# Editing a minibinder against a Marinimicrobium protein

The target is a putative DNA-binding protein of the MmcQ/YjbR family, from Marinimicrobium.

Target sequence: MDYESAKASILAKPEAVELQPAGPGVASFKVCHKLFATLAEGEDGVPYINLKCEPNRAQELRDTYPAIQPGHRMNKVHWNSVILDGSVPEDLILELIDHSYERVVENLPPADQQRLLGR

Starting binder: PTLTPADMERMAARVVELAAEEKADMPAATPEELMLHVPSLIETARREILEAKEARRRRRRRQ

Folding the sequences together gives this model.
């Protein structure tokens, strides 16, 4: 998965918007004004995506995949960085985008949850 | 429903709280980077205040 494909997958989530203007070297993505993803380039020019994750699952992913690391420039309990170097399966990256989105949406008011989760 | 001066004070205080939450998500963020998020935080705070006022109005009408 490359940078543009990752961005497209993030923006495919219902009512996802990219923060404008963009910060230097980082694209930030929100739903109902709450951050659920960022997309940035690492020092080697390889993109990485920051995603919110349940802390126990976040640790299991880090133990399994070298390219999944504690969130760079993010809260390291609740956020992982997924380096887009080809070593993490694309279907897992897509699932982790969904997971981050769902964790953020489940803390919104019930009406927003109903609208965004297909109730 | 319009925002009163008291509502605007609550909104400002809520924005400060929300900015602290954003900083907790992004502890390495500079003040300049956090400022990019402020319009979103203002909208969140405004919506929360208006929802709370509507909820109180609905509870009184349904008793």
């Amino acid at each position: 998965m490359d940078y543009e494909s990752a961005k497209a997958s993030i923006l495919a989530k219902p009512e996802a918007v990219e923060l404008q203007p963009a910060g230097p070297g980082v694209a930030s993505f929100k739903v109902c004004h709450k951050l659920f993803a960022t997309l940035a380039e690492g020092e080697d020019g390889v993109p990485y995506i920051n995603l919110k994750c349940e802390p126990n699952r976040a640790q299991e992913l880090r133990d399994t995949y070298p390219a999944i690391q504690p969130g760079h420039r993010m809260n390291k309990v609740h956020w992982n960085s997924v380096i887009l170097d080809g070593s993490v399966p694309e279907d897992l990256i897509l699932e982790l985008i969904d997971h981050s989105y769902e964790r953020v949406v489940e803390n919104l008011p019930p009406a927003d949850q109903q609208r965004l989760l297909g109730r | 429903p319009t925002l009163t001066p008291a509502d605007m004070e609550r909104m400002a205080a809520r924005v400060v709280e929300l900015a602290a939450e954003e900083k907790a998500d992004m502890p390495a963020a500079t003040p300049e980077e956090l400022m990019l998020h402020v319009p979103s935080l203002i909208e969140t705070a405004r919506r929360e205040i208006l929802e709370a006022k509507e909820a109180r109005r609905r509870r009184r009408r349904r008793q």

Every structure and binding effect described here comes from computation, and none has been measured.

## Helix 1 and the connecting loop

Round 1. Does p.Leu18Val/p.Glu21Asp impair this binder's attachment to the target?

Result: Yes, predicted binding falls sharply. Both original residues sit on helix 1 and only graze target Lys34. With them shortened, the binder has no reliable modelled placement, so contacts cannot explain the loss. The starting design stays.

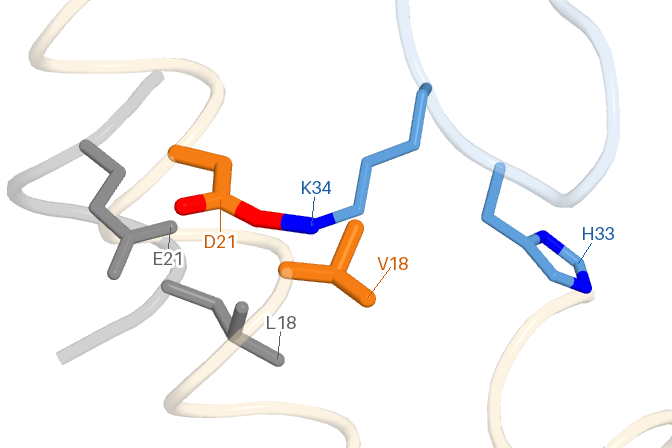
The edits p.Leu18Val/p.Glu21Asp near target His33 and Lys34, with old side chains gray, new ones orange and target residues blue. Here and below, any dashes link polar atoms that lie close in one sampled model; some don't hold up in repeat predictions, and the text doesn't count them.

Round 2. If the p.Asp25Glu/p.Met26Phe variant were made, would it lose grip on the target?

Result: Yes, its grip is predicted to loosen. Binder Glu25 gains a salt bridge to target Lys52 but stops packing against Trp79. In the loop, Phe26 keeps target Met74 while trading Leu35 for Val26 and Arg73. The lost packing may outweigh the gains, and neither edit is kept.

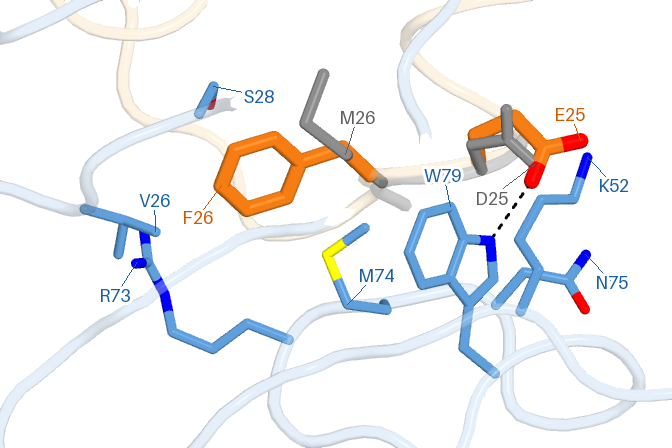
The edits p.Asp25Glu/p.Met26Phe among target Val26, Lys52, Met74 and Trp79.

## Around target Lys30, His33 and Lys52

Round 3. Is p.Leu18Met/p.Glu22Asp/p.Ser40His worth making?

Result: Probably, yes. A large gain in binding is predicted. Binder Met18 settles against target His33, and Asp22 preserves the salt bridge to Lys30. On helix 2, His40 gives up serine's contacts with target His33 but reaches Leu19 and hydrogen-bonds to the Cys32 backbone, as suits a ring that can both pack and bond. Binder Glu21 also gains a hydrogen bond to target His33, and binder Asp25 a salt bridge to target Lys52. No edit can take sole credit, and all three enter the best design so far.

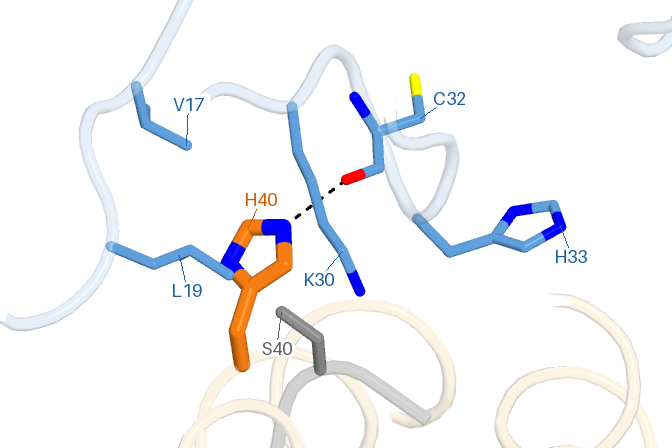
The edit p.Ser40His beside target Leu19, Lys30, Cys32 and His33.

Round 4. Does p.His40Met/p.Leu41Ala/p.Arg47Asp impair binding?

Result: Yes, predicted binding is impaired. Binder Met40 lies against target Val17, Leu19 and Lys30, but its side chain cannot donate a hydrogen bond, and the link to Cys32 disappears. Binder positions 41 and 47 also lose their light contacts. The edits are dropped.

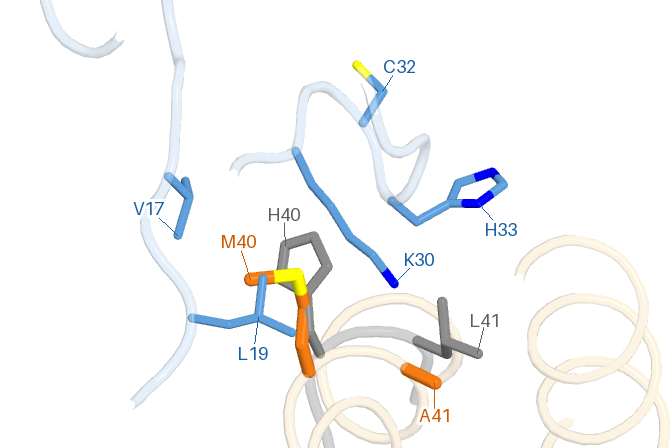
The edits p.His40Met/p.Leu41Ala near target Val17, Leu19, Lys30 and Cys32.

Round 5. Would a p.Leu36Gly/p.Thr44Ser variant lose grip?

Result: No, its grip is predicted to tighten. Binder Ser44 rests on target His33 as threonine did, and position 36 remains peripheral. Neighboring His37 shifts from target Leu19 to Pro21, perhaps because trimming helix 2 lets it settle differently. Both edits join the best design so far.

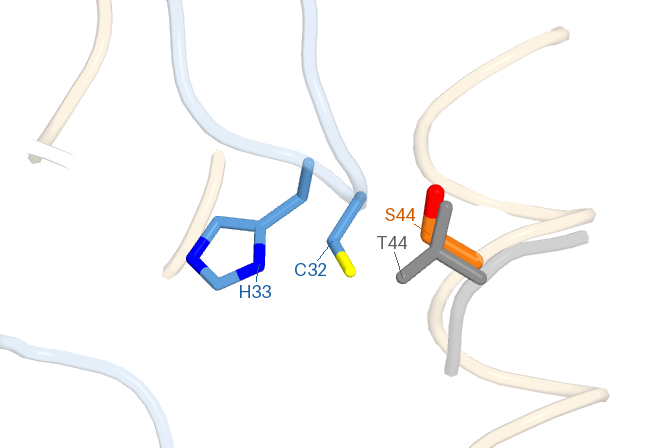
The edit p.Thr44Ser beside target Cys32 and His33.

Round 6. What about p.Asp25Asn/p.Glu48Gln for the binder: worth it?

Result: Probably not; binding is predicted to fall. Binder Asn25 retains its hydrogen bonds to target Asn75 and Trp79, but a neutral amide cannot form the salt bridge to Lys52. Binder Gln48 gains a hydrogen bond to target His33 while binder Glu21 loses its own. The missing charge pair is a plausible cause.

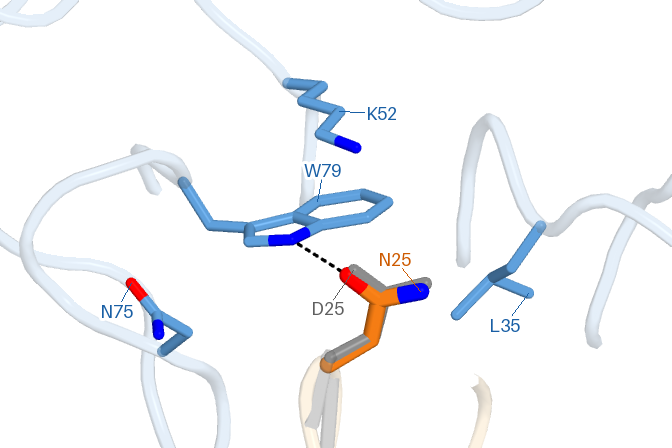
The edit p.Asp25Asn among target Lys52, Asn75 and Trp79.

## From target Pro21 and Arg73 to the rim

Round 7. Does p.Glu21Asp/p.His37Asn weaken binding?

Result: Yes, a steep drop is predicted. Binder Asp21 still pairs with target Lys34 but no longer bonds to His33. Binder Asn37 merely brushes target Leu19, where histidine packed against Pro21 and Lys30 and hydrogen-bonded to the latter. Both replacements may be too short.

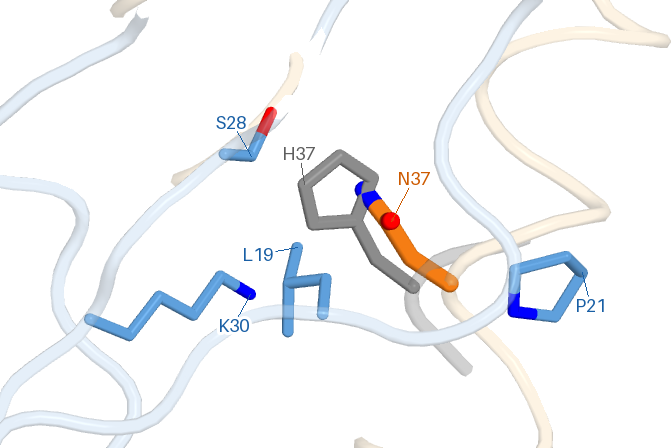
The edit p.His37Asn near target Leu19, Pro21 and Lys30.

Round 8. Would the binder lose grip with p.Ala29Phe/p.Glu32Asp?

Result: Yes, a looser grip is expected. In the loop, Phe29 adds packing against target Ala22, Val26 and Arg73, while binder Asp32 makes no lasting contact. However, binder His37 leaves target Pro21 and loses its hydrogen bond to Lys30. The new packing may come at the expense of existing interactions.

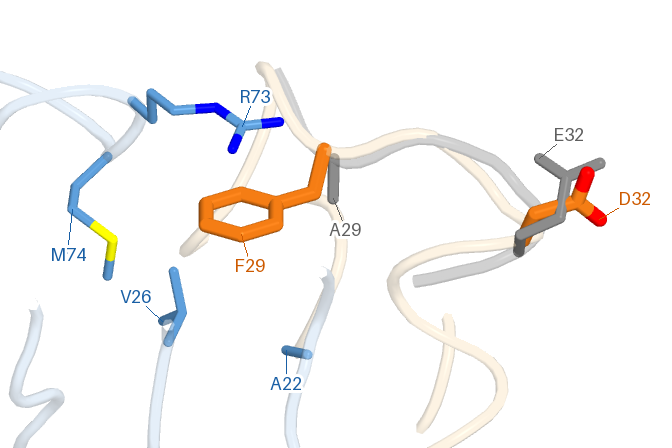
The edits p.Ala29Phe/p.Glu32Asp near target Ala22, Val26 and Arg73.

Round 9. Is p.Lys23Leu/p.Ala52Asp worth a try?

Result: Probably not; weaker binding is predicted. Neither helical position engages the target steadily, before or after. Binder His37 slips from target Pro21 to Leu19, but the contacts offer no direct explanation.

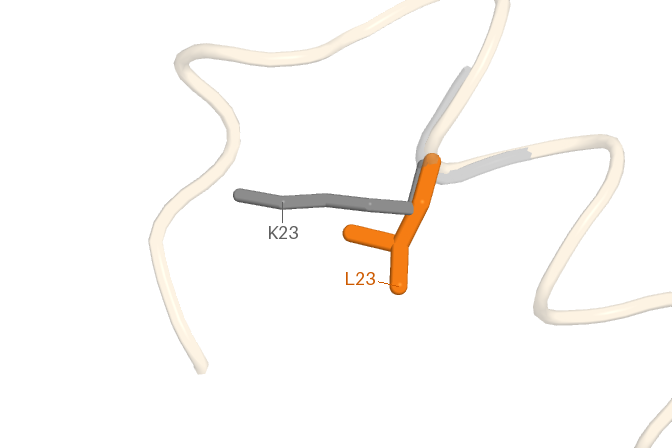
The edit p.Lys23Leu, with no target residue close enough to draw.

Round 10. Does p.Ala29Leu/p.Glu33Met impair binding?

Result: Yes, predicted binding is severely impaired. On helix 2, Met33 gains a backbone hydrogen bond with target Ala22 but cannot replace glutamate's salt bridge to Arg73. Binder Leu29 finds no steady partner, and binder Ala28 and His37 lose their hydrogen bonds to target Arg73 and Lys30, respectively. The charge pair may help hold this region in place.

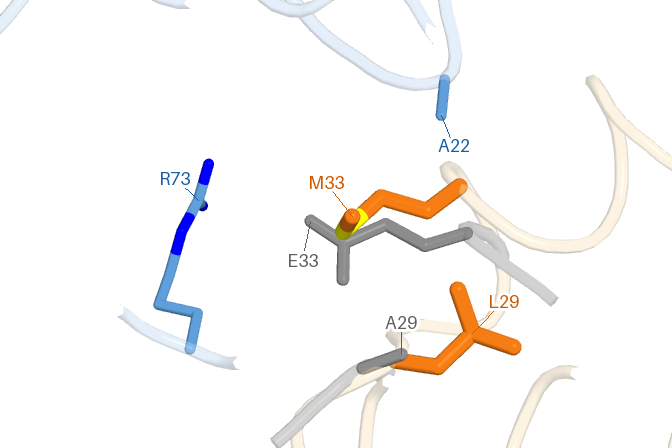
The edits p.Ala29Leu/p.Glu33Met beside target Ala22 and Arg73.

Round 11. If p.Arg14Asn/p.Glu32Asp were made, would the grip loosen?

Result: Yes, it is predicted to loosen greatly. Both original residues only skim the target, so the damage may be indirect. Binder His40 loses its bond to target Cys32, Ser44 parts from target His33, and His37 moves off target Pro21.

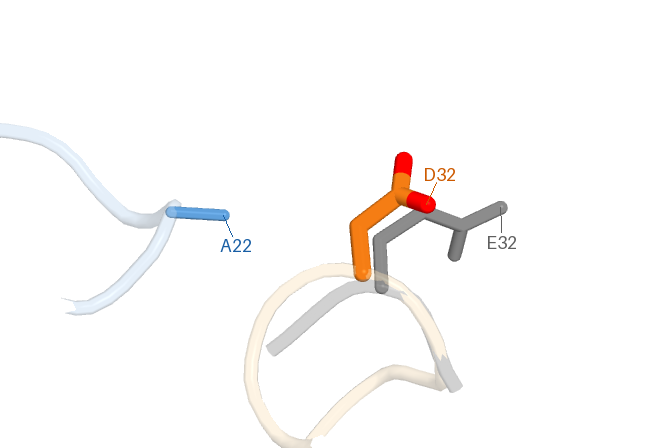
The edit p.Glu32Asp near target Ala22.

Round 12. Would p.Glu21Trp/p.Glu33Trp/p.Ser44Gln be worthwhile?

Result: Probably not; binding is predicted to fall a long way. No dependable bound arrangement emerges, so the new contacts are unknown. Bulky, neutral tryptophans cannot reproduce the glutamates' salt bridges to target Lys34 and Arg73, which may contribute.

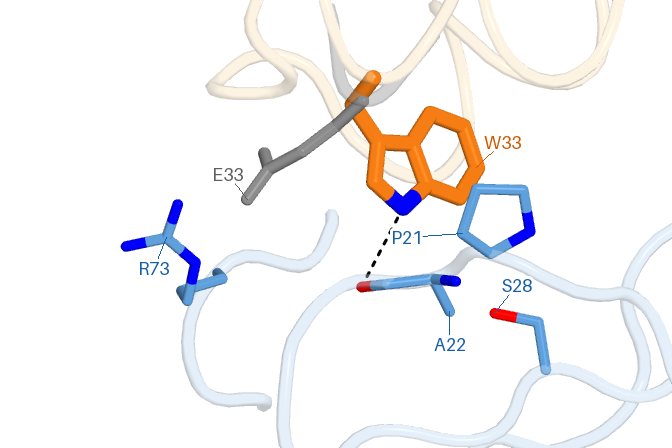
The edit p.Glu33Trp near target Pro21, Ala22 and Arg73.

Round 13. Does p.Met18Leu/p.Met26Ser/p.Glu33Gln hurt binding?

Result: Yes, the predicted loss is large, and the binder cannot be placed with confidence. Previously, its Met18 lay against target His33, its Met26 against Leu35 and Met74, and its Glu33 paired with Arg73. A small polar serine seems poorly suited to that hydrophobic patch, and glutamine lacks the charge for the pairing.

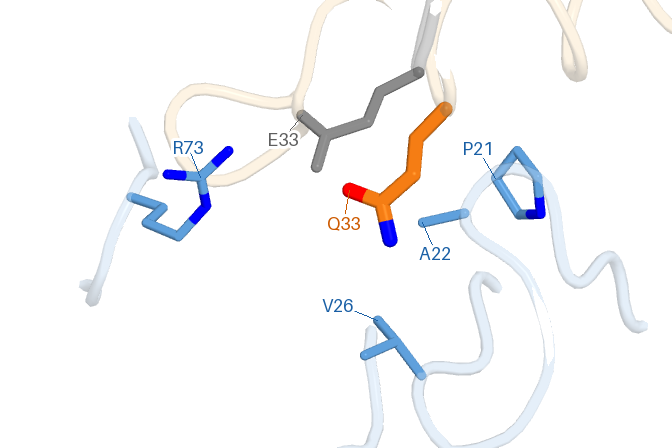
The edit p.Glu33Gln, laid onto the earlier design's pose, near target Ala22 and Arg73.

## The contact face of helix 2

Round 14. Would a p.Glu33Gln/p.His37Leu/p.His40Tyr variant lose its grip?

Result: Its grip is predicted to weaken. Binder Gln33 loses the salt bridge to target Arg73, and Leu37 covers target Leu19 and Pro21 but lets go of Lys30. Binder Tyr40 packs more broadly and bonds to the backbone of target His33 instead of Cys32. Binder Asp25 also separates from target Lys52. Extra packing apparently does not repay the lost polar interactions.

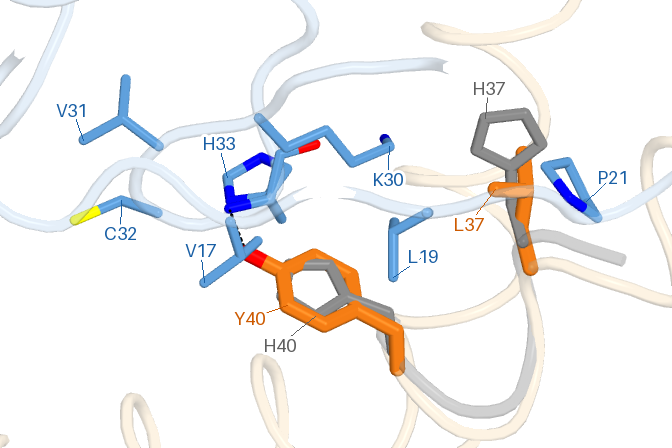
The edits p.His37Leu/p.His40Tyr among target Leu19, Pro21, Lys30 and His33.

Round 15. Is there a case for p.Ala24Arg/p.Gly36Phe/p.Ser44Thr?

Result: Probably not; predicted binding declines. Binder Phe36 spreads over target Gln20, Pro21 and Ala22, while binder His37 loses Pro21. Positions 24 and 44 keep similar contacts. The large ring may displace its neighbor, though its effect is not isolated.

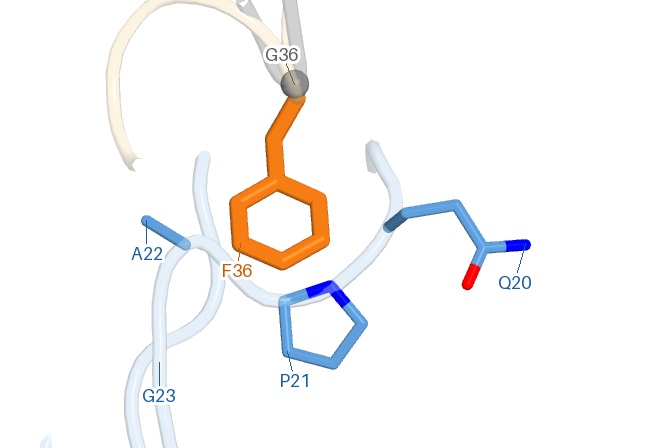
The edit p.Gly36Phe beside target Gln20, Pro21, Ala22 and Gly23.

## The acidic side chains and the loop

Round 16. Does p.Glu21Asp/p.Ala24Gln impair binding?

Result: Yes, binding is expected to weaken. Binder Gln24 gains a backbone hydrogen bond to target Asn75. As in round 7, though, Asp21 keeps target Lys34 and loses His33, suggesting that glutamate's extra length helps it serve both partners.

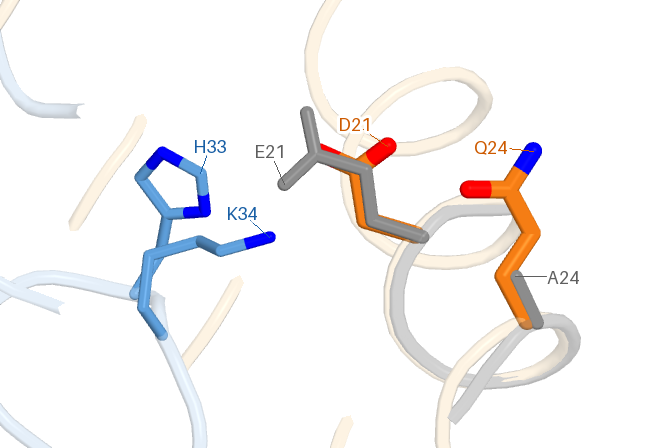
The edits p.Glu21Asp/p.Ala24Gln with target His33 and Lys34.

Round 17. With p.Asp22Glu/p.Thr30Lys/p.Glu33Asp, would the binder's hold slacken?

Result: Yes, a much weaker hold is predicted. Binder Glu22 still pairs with target Lys30, and the new loop lysine has no regular partner. Binder Asp33 keeps its charge yet loses target Arg73, probably for lack of reach. Binder His37 also loses its hydrogen bond to target Lys30.

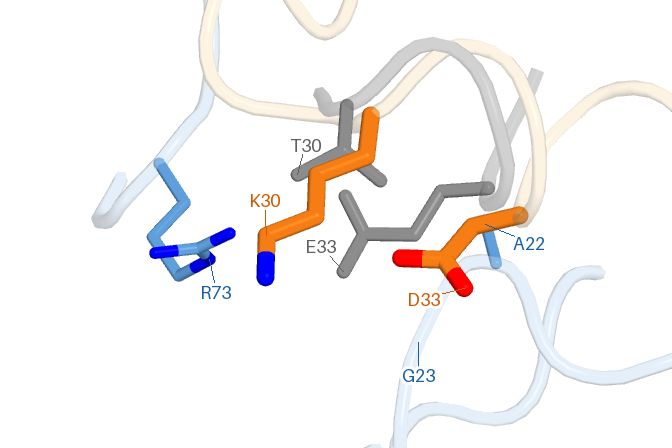
The edits p.Thr30Lys/p.Glu33Asp near target Ala22, Gly23 and Arg73.

Round 18. Is p.Glu21Thr/p.Glu48Asp worth making?

Result: Probably not; a large fall in binding is predicted. Short, neutral Thr21 loses both the hydrogen bond to target His33 and the salt bridge to Lys34, while binder Asp48 drifts out of contact. Farther away, binder Asp25 and His40 lose their bonds to target Lys52 and Cys32, respectively.

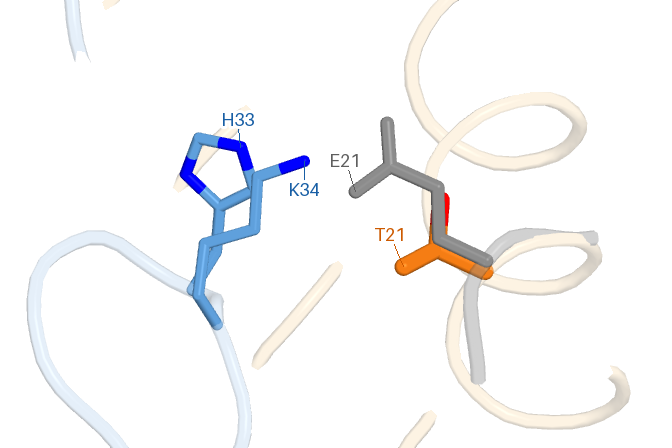
The edit p.Glu21Thr beside target His33 and Lys34.

Round 19. Does p.Met26Asn/p.Glu33Gln/p.Met35Phe impair binding?

Result: Yes, predicted binding drops heavily, with no trustworthy placement to inspect. Binder Met35 had no steady contact to lose. As in round 13, removing both the hydrophobic side chain at 26 and the charge at 33 is a plausible cause.

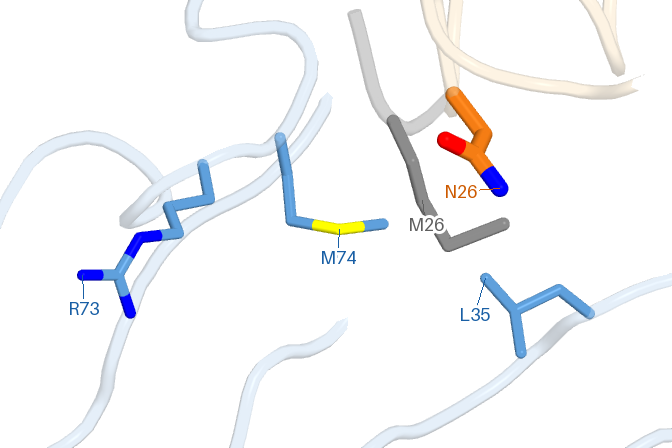
The edit p.Met26Asn near target Leu35, Arg73 and Met74.

## The whole interface

The best design overall comes from round 5 and carries p.Leu18Met/p.Glu22Asp/p.Leu36Gly/p.Ser40His/p.Thr44Ser. It is predicted to bind far better than the start, with a confidently modelled interface.

Final sequence: PTLTPADMERMAARVVEMAAEDKADMPAATPEELMGHVPHLIESARREILEAKEARRRRRRRQ

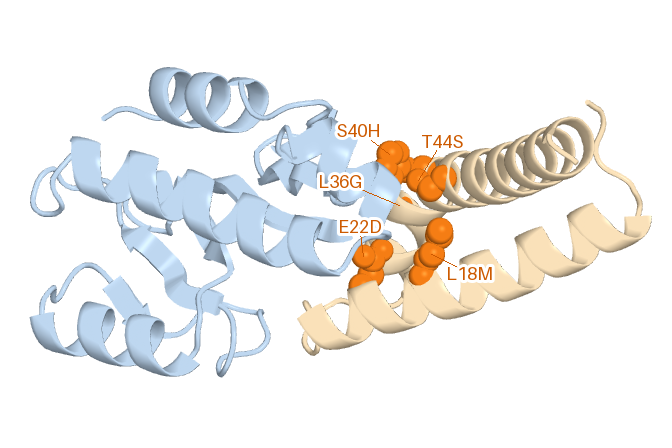
The final complex, with the target pale blue, the binder pale orange and side chains that differ from the start as orange spheres.

The predictions favor a binder that meets this target's basic residues with acids of suitable length: Glu21 for target Lys34, Asp22 for Lys30, Asp25 for Lys52 and Glu33 for Arg73. They also favor histidines that both pack and hydrogen-bond, with His37 at target Pro21 and Lys30, and His40 at target Leu19 and the Cys32 backbone. Flexible methionines supply packing, Met18 against target His33 and Met26 against target Leu35 and Met74. Small residues at binder positions 36 and 44 are favored as a pair.

The predictions argue against shortening or neutralizing binder Glu21 and Glu33, removing the charge at 25, making 26 polar, or trading the histidines' hydrogen bonds for more hydrophobic contact. Because every round combines edits, each of these preferences remains an inference.